Student: The target is a bacterial YCII-related domain-containing protein.

Target sequence: MAKFLLVFKGGDPTPETKVTHMEEWKTWIQGLTNEGKYESGMPFAEEQKKVQGPENHVSSIIDGAGGYMVVNLDSFNEALDIARSAPHQHNGGYTEVYSLMEADSKPQQAFQQPSSQ

Starting binder: RRYRARVEYVSEGPYDPADSGFPSEAARRARIARFAAFYIFMLHLQPNRPPDEEELTARAEISADGRRVTITILDADGRPLLRQRERLPRRRR

Predicted structure:
Amino acid sequence: MAKFLLVFKGGDPTPETKVTHMEEWKTWIQGLTNEGKYESGMPFAEEQKKVQGPENHVSSIIDGAGGYMVVNLDSFNEALDIARSAPHQHNGGYTEVYSLMEADSKPQQAFQQPSSQ
Amino acid sequence: RRYRARVEYVSEGPYDPADSGFPSEAARRARIARFAAFYIFMLHLQPNRPPDEEELTARAEISADGRRVTITILDADGRPLLRQRERLPRRRR
Repeated sequence: MAKFLLVFKGGDPTPETKVTHMEEWKTWIQGLTNEGKYESGMPFAEEQKKVQGPENHVSSIIDGAGGYMVVNLDSFNEALDIARSAPHQHNGGYTEVYSLMEADSKPQQAFQQPSSQ
Repeated sequence: RRYRARVEYVSEGPYDPADSGFPSEAARRARIARFAAFYIFMLHLQPNRPPDEEELTARAEISADGRRVTITILDADGRPLLRQRERLPRRRR
């Protein structure tokens, strides 16, 4: 399996619909967990800022994210399919999908058994 | 999956039916309990999640104007695990 980062943007609920929307997320995440695909994720808290430029300007993020999720899947296409099903997608939201570098990967040597410490 | 939890109100701003987005104080409390349940669910998804058998406390603080609630999830020792503010619905105009 490989790791993918999903960053969820837009599709924000109103105060009236917020808790129902969160429950849709719970159901969706539970499904991924039951399939062994969910690794981690969290909605973001209120503080989000952009720091850029030679003077370290701090500014608001224009297209800020609502949360993230890390999943373990067999392919990037599977990650795209997972992202299409995210609850915010049906509420005008979108998802950025990234392949993560395999920190514990064994690229060409993945078929060789490590022998010792 | 049902986690062991209870909701505790530390501070509860007055309920005003003319201004609230809820038909009753009980409906407002039910909404807050649903927020708490979601946060507890998210905590149990984390790598350092609390034990399933540990009873968690969701401490709720409703603002004086009734427009916000701060929810703090506490472990059995009273240590804060998560704190989040949520807006509460207002009466629609």

Tutor: Every structure and outcome here is a computational prediction, and none comes from an experiment.

Student: In the binder's first helix, Arg34 touches target Val19 and forms a salt bridge with Glu23, while Phe41 rests on target Lys26 and Ile29. Strand residue Glu86 pairs with target Lys18. What is the expected effect of R34I+F41T+E86P on binding?

Tutor: It is expected to diminish binding greatly, and no reliable complex emerges. Losing the charge pairs and the aromatic ring could each hurt, and proline suits strands poorly.

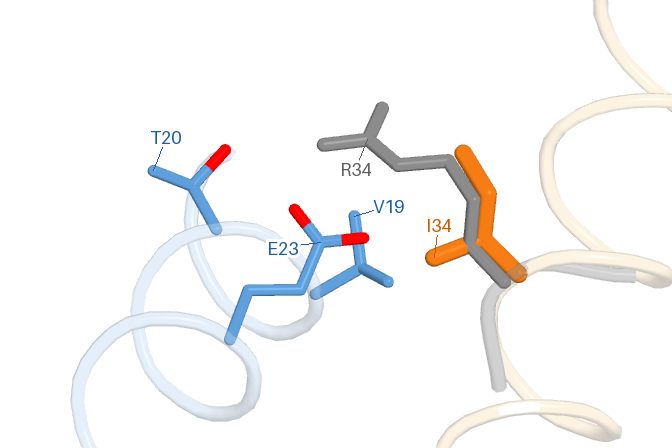
R34I overlaid on the starting pose near target Val19, Thr20 and Glu23, with the old side chain gray, the new one orange and target residues blue. Here and below, any dashes link polar atoms that lie close in one sampled model; the discussion ignores those that don't recur across predictions.

Student: Binder Phe35 covers target Lys18, Val19 and Met22, and Phe38 covers Met22 and Lys26. Does F35Q+F38E+F41Y weaken or strengthen the association?

Tutor: It is predicted to weaken it severely, leaving the binder's position uncertain. Polar groups probably make poor partners for methionine, valine and the hydrocarbon stems of lysines.

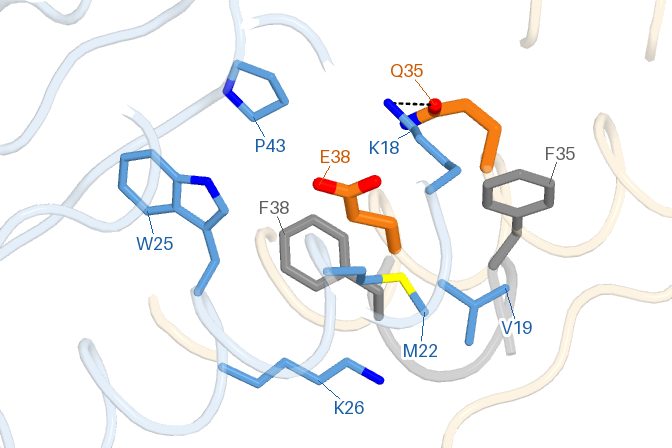
F38E and F35Q by target Lys18, Val19, Met22 and Lys26.

Student: Binder Gln84, on a strand, only grazes target Ala45. How would binding shift with R34N+F41Q+Q84H?

Tutor: It would likely weaken a great deal, with no credible docking. Asparagine cannot replace arginine's charge, and glutamine offers target Ile29 little nonpolar surface, though neither effect is isolated.

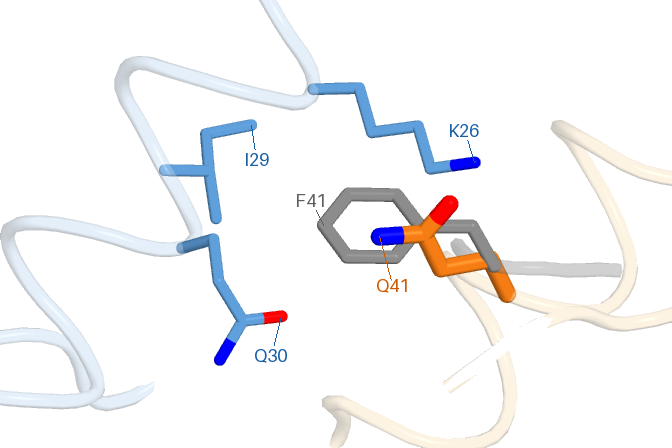
F41Q by target Lys26, Ile29 and Gln30.

Student: Binder Arg31 hydrogen-bonds to the backbone of target Pro15 and touches Val19. Tell me whether R31S+F35L+F38V leaves binding better or worse.

Tutor: Better, by prediction, so this design becomes the incumbent. Ser31 hardly reaches target Val19, Leu35 sits on Met22, and Val38 spans Met22, Glu23 and Lys26. Binder Glu86 gains packing against target Lys18, while Tyr39 loses its packing on target Met22, the two chains' Met42 residues separate, and Arg85 loses its salt bridge to target Glu46. Smaller nonpolar side chains may seat the helix better, but no single mutation can take the credit.

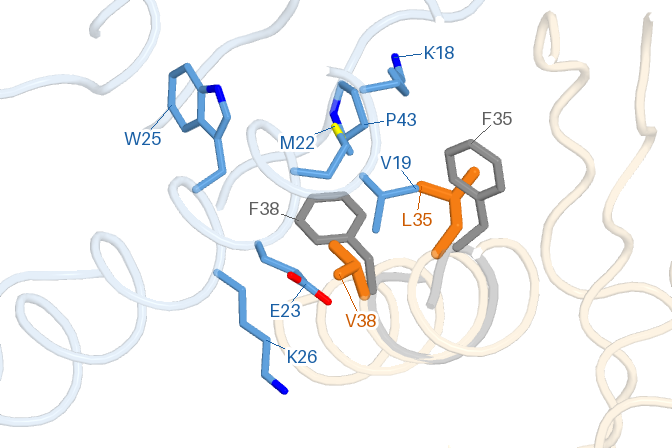
F38V and F35L by target Met22, Glu23 and Lys26.

Student: Binder Arg49 lies in a loop with no lasting target contact. Indicate whether R49G raises, lowers or preserves binding.

Tutor: It raises predicted binding, giving a new incumbent. Gly49 makes no steady contact either, but nearby Pro47 now meets target Ser40. Binder Leu45 leaves target Ile29, and Glu86 loses its packing on target Lys18 while keeping the salt bridge. Perhaps glycine lets the loop settle differently.

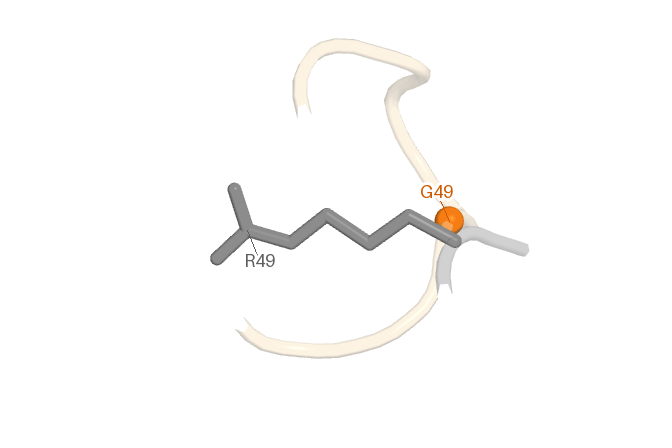
R49G, with no target residue close enough to draw.

Student: Binder Ala30 is on the helix, without steady target contact. True or false: A30E makes a weaker binder.

Tutor: False; computed binding barely shifts, and the incumbent stays. Glu30 also finds no partner, which probably explains why the charge is tolerated.

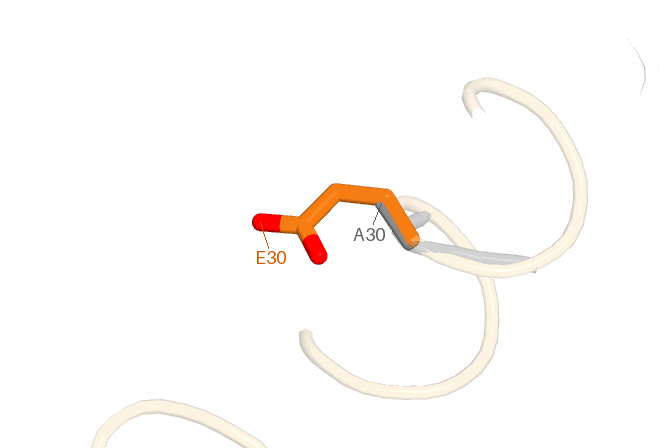
A30E, with no target residue within drawing range.

Student: Binder Arg2 makes a backbone hydrogen bond to target Lys26. Val38 touches target Met22, Glu23 and Lys26, and Phe41 now covers target Lys26, Ile29 and Gln30. What should R2K+V38I+F41Y do?

Tutor: It is expected to have essentially no effect and is not kept. Lys2 loses the hydrogen bond, Ile38 keeps valine's partners, and Tyr41 holds only target Lys26, while the two Met42 residues meet again. Conserving a branched side chain and an aromatic ring plausibly preserves enough of the fit.

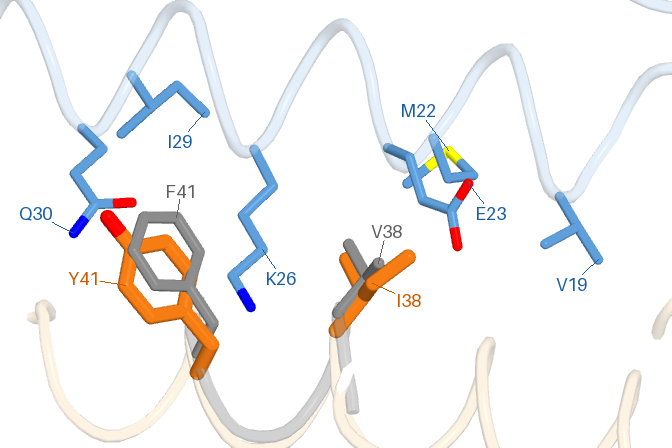
V38I and F41Y by target Met22, Glu23, Lys26, Ile29 and Gln30.

Student: Binder Ser11, in a loop, has no steady partner on the target. Does S11D weaken or strengthen the association?

Tutor: Neither, in the prediction, so serine stays. Asp11 also remains clear of the target, presumably too distant to matter.

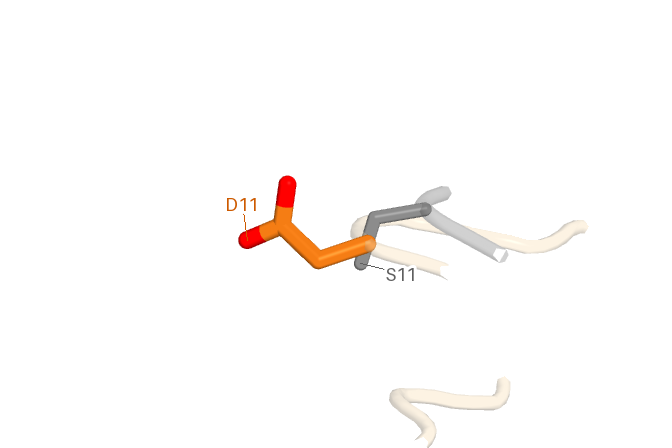
S11D, with no target residue near enough to show.

Student: Binder Arg1 has no stable contact, and loop residue Pro89 lies against target Pro15 and Glu16. How would binding respond to R1S+F41Q+P89K?

Tutor: It would likely weaken sharply, and the binder shifts position. Ser1 stays unengaged, Gln41 hydrogen-bonds to target Lys26 but leaves Ile29 and Gln30, and Lys89 only brushes target Pro15. Binder Arg68 gains a salt bridge to target Glu46, but Val38, Met42 and Leu45 lose packing on target Lys26, Pro43 and Tyr38, respectively. The new polar contacts apparently cannot repay the lost packing.

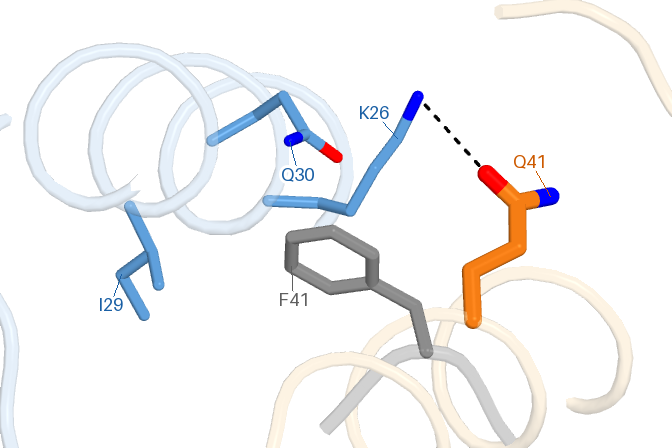
F41Q beside target Lys26, Ile29 and Gln30.

Student: Binder Leu35 touches target Met22, Glu86 pairs with target Lys18, and Arg87 leans on target Pro15. Is binding better or worse with L35V+E86R+R87N?

Tutor: Much worse, as modelled, with no dependable pose. Arg86 would put a positive charge near target Lys18, and the two shorter side chains may fall short of their partners.

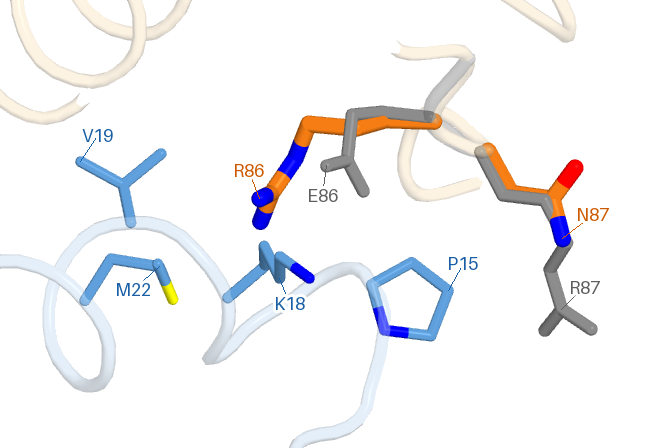
E86R and R87N overlaid on the incumbent's pose near target Pro15 and Lys18.

Student: Binder Ser31 skims target Val19, Val38 sits by target Met22 and Glu23, and Pro47 touches target Ser40. Does S31D+V38D+P47D raise, lower or preserve binding?

Tutor: It lowers predicted binding drastically, and no convincing complex forms. Asp38 is a plausible culprit, bringing a negative charge against both methionine and glutamate, though the other aspartates may contribute.

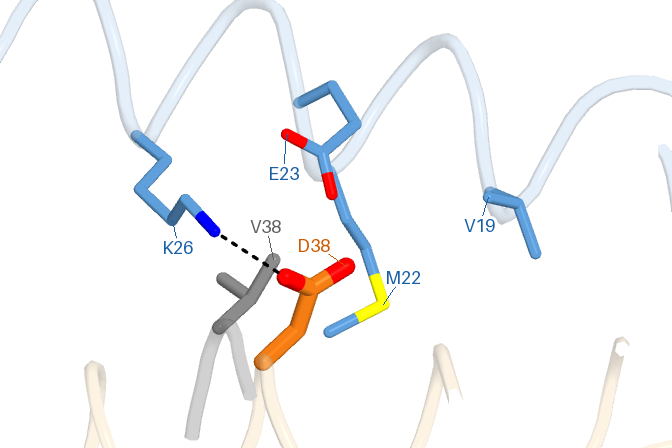
V38D by target Val19, Met22, Glu23 and Lys26.

Student: Binder Tyr39 lightly touches target Lys18 and Met22; Arg1 is unengaged, and Arg2 has its backbone bond to target Lys26. True or false: R1W+R2W+Y39F weakens binding.

Tutor: True, it is predicted to become far weaker. Trp1 just reaches target Lys26, Trp2 loses the hydrogen bond, and Phe39 grazes target Met22. Binder Glu86 regains packing on target Lys18, while Met42 leaves target Pro43. These modest changes do not explain so large a drop.

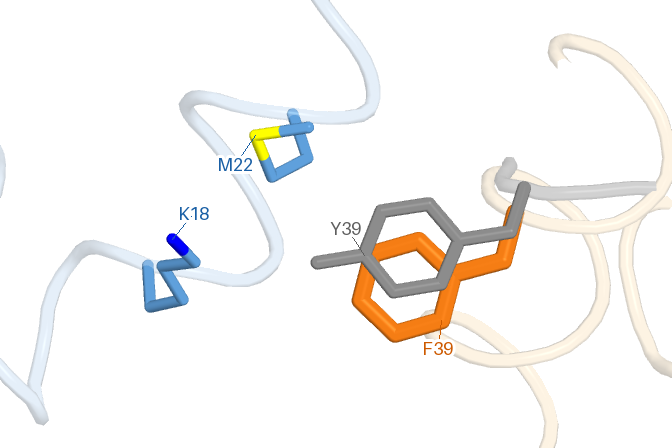
Y39F by target Lys18 and Met22.

Student: Binder Leu35 and Val38 share target Met22, and Arg2 bonds to target Lys26. What is the expected effect of R2Y+L35M+V38L?

Tutor: It is expected to diminish binding. Tyr2 loses contact, Met35 adds target Val19, and Leu38 keeps valine's partners. Binder Tyr39 and Glu86 gain packing, but Phe41 lifts off target Ile29 and Gln30, and Arg34 approaches the like-charged target Lys26. The longer side chains may nudge the helix out of place.

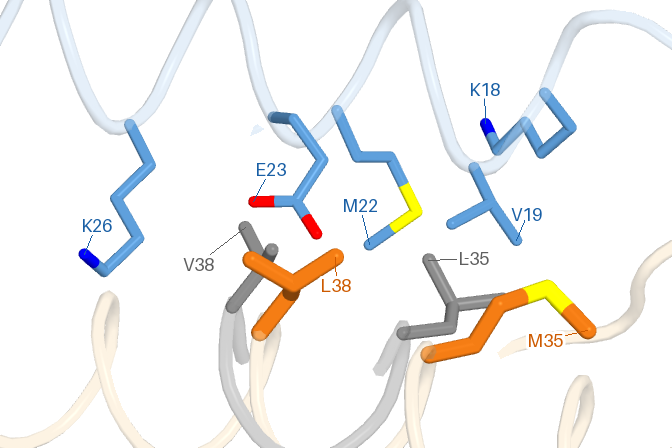
V38L and L35M by target Val19, Met22, Glu23 and Lys26.

Student: Binder Leu45, at the helix's end, rests on target Tyr38. Arg34 holds target Val19 and Glu23, and Pro89 meets target Pro15 and Glu16. Does R34G+L45W+P89K weaken or strengthen the association?

Tutor: The prediction is a severe weakening, without a trustworthy pose. Glycine removes the salt bridge and may loosen the helix, while tryptophan could crowd target Tyr38.

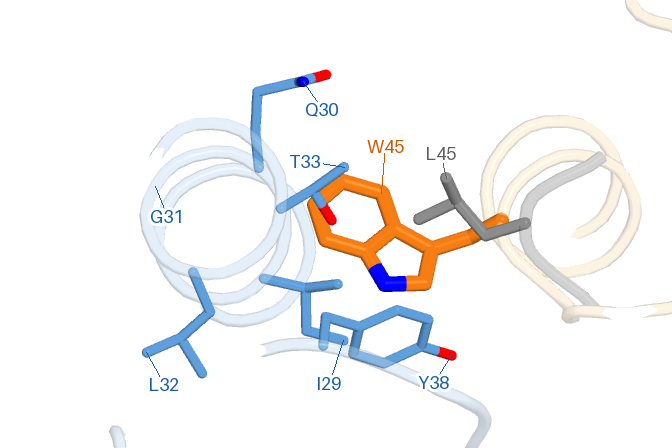
L45W overlaid on the incumbent's pose near target Ile29, Thr33 and Tyr38.

Student: Binder Ser31 and Arg34 both border target Val19, and Phe41 covers target Lys26, Ile29 and Gln30. How would binding shift with S31I+R34T+F41T?

Tutor: It would likely fall steeply, leaving the placement unresolved. Threonine can replace neither arginine's charge nor phenylalanine's broad face, and three added beta-branched residues may strain the helix.

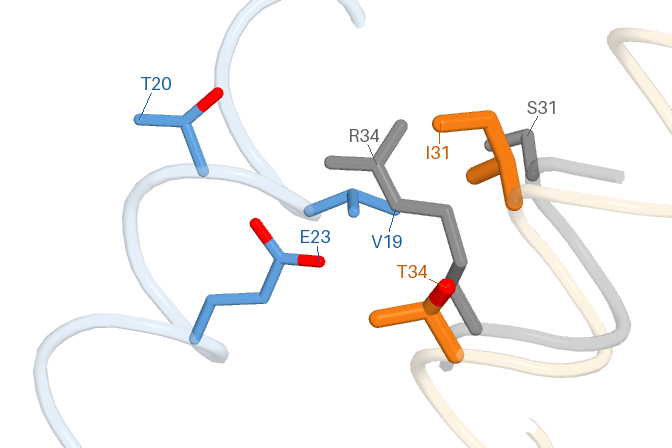
R34T and S31I by target Val19, Thr20 and Glu23.

Student: Binder Val38 and Phe41 both touch target Lys26, and Pro89 touches target Pro15 and Glu16. Tell me whether V38G+F41K+P89V binds better or worse.

Tutor: Far worse, computationally, with no reliable arrangement. Glycine probably leaves a gap over target Met22, and Lys41 would face the positive charge of target Lys26.

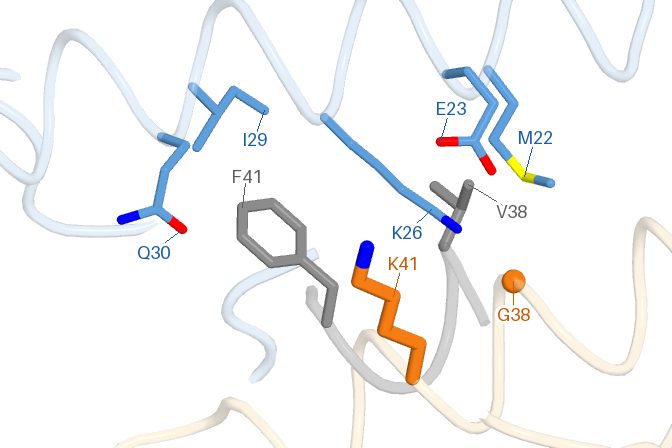
F41K and V38G by target Met22, Lys26, Ile29 and Gln30.

Student: Binder Arg2 and Phe41 contact target Lys26, and Tyr39 skims target Lys18 and Met22. Indicate what R2K+Y39D+F41L does to binding.

Tutor: It greatly lowers predicted binding, and the docking is uncertain. R2K appeared earlier in a neutral design, so suspicion falls on the others: leucine may not replace the ring, or aspartate may be unwelcome near target Met22.

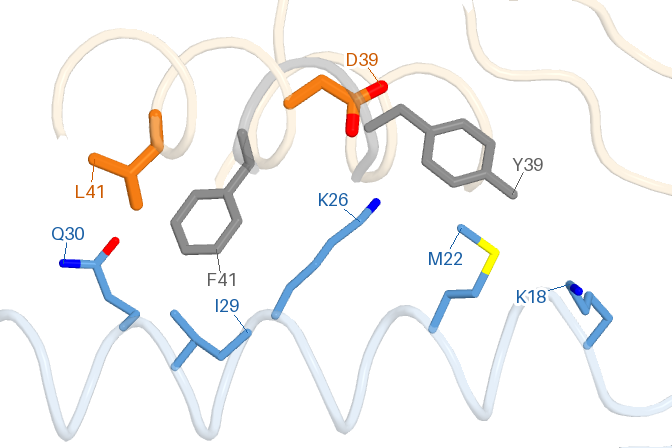
F41L and Y39D by target Lys18, Met22, Lys26 and Ile29.

Student: Binder Leu45 meets target Tyr38, Glu86 pairs with target Lys18, and Pro89 touches target Pro15 and Glu16. True or false: L45Y+E86D+P89E makes a weaker binder.

Tutor: True, much weaker by prediction, with no well-defined complex. Tyrosine may be too bulky, aspartate too short for the salt bridge, and Glu89 repelled by target Glu16.

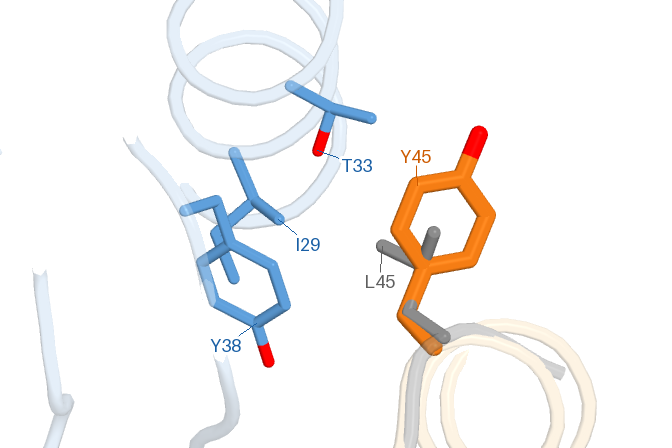
L45Y by target Ile29, Thr33 and Tyr38.

Student: Binder Leu82, on a strand, just touches target Met42. Arg2 bonds through its backbone to target Lys26, and Ala30 has no partner. What is expected of R2P+A30E+L82A?

Tutor: It is expected to enhance binding and becomes the incumbent. Pro2 only grazes target Lys26, and Glu30 and Ala82 make no steady contact, but binder Gln84 gains a hydrogen bond to the backbone of target Phe44. Trimming Leu82 might let the strand settle closer. A30E alone was neutral, which hints at the other two mutations without separating them.

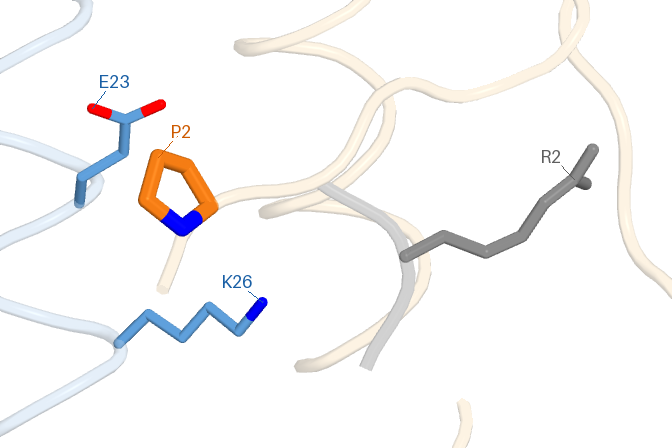
R2P near target Glu23 and Lys26, with the previous binder overlaid on the new pose.

Student: Which design is best overall?

Tutor: That one, carrying R2P+A30E+R31S+F35L+F38V+R49G+L82A. It is predicted to bind far better than the start, with a confidently modelled interface.

Final binder: RPYRARVEYVSEGPYDPADSGFPSEAARRESIARLAAVYIFMLHLQPNGPPDEEELTARAEISADGRRVTITILDADGRPLARQRERLPRRRR

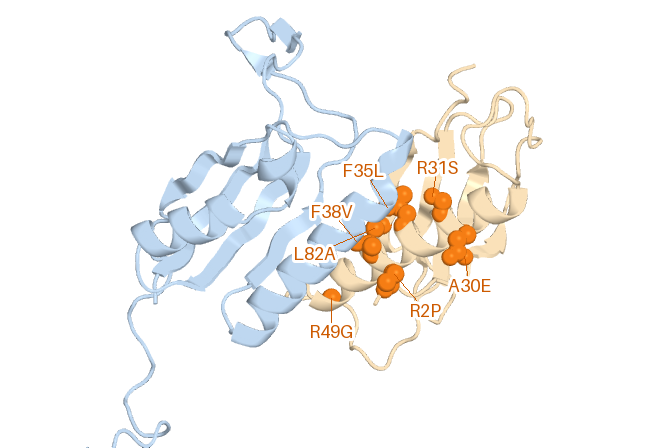
The whole final complex, with the target pale blue, the binder pale orange and side chains that differ from the start as orange spheres.

Student: What does this target want from a binder?

Tutor: The predictions favor a nonpolar helix face against target Met22, Lys26 and Ile29: leucine at binder position 35, valine or perhaps isoleucine at 38, and an aromatic ring at 41. Binder Met42 and Leu45 extend that face to target Pro43 and Tyr38.

Around it, they favor complementary charges, with binder Arg34, Glu86 and Arg68 meeting target Glu23, Lys18 and Glu46, respectively. Binder Gln46 and Gln84 hydrogen-bond to the target backbone at Gly41 and Phe44, while binder Arg87 and Pro89 cover target Pro15. The flexible Gly49 helps indirectly.

They disfavor charged or small polar residues on the nonpolar face, bulky rings at binder position 45, and replacing Arg34, Glu86 or Pro89. Those warnings all come from combined mutations, so each position's share remains uncertain.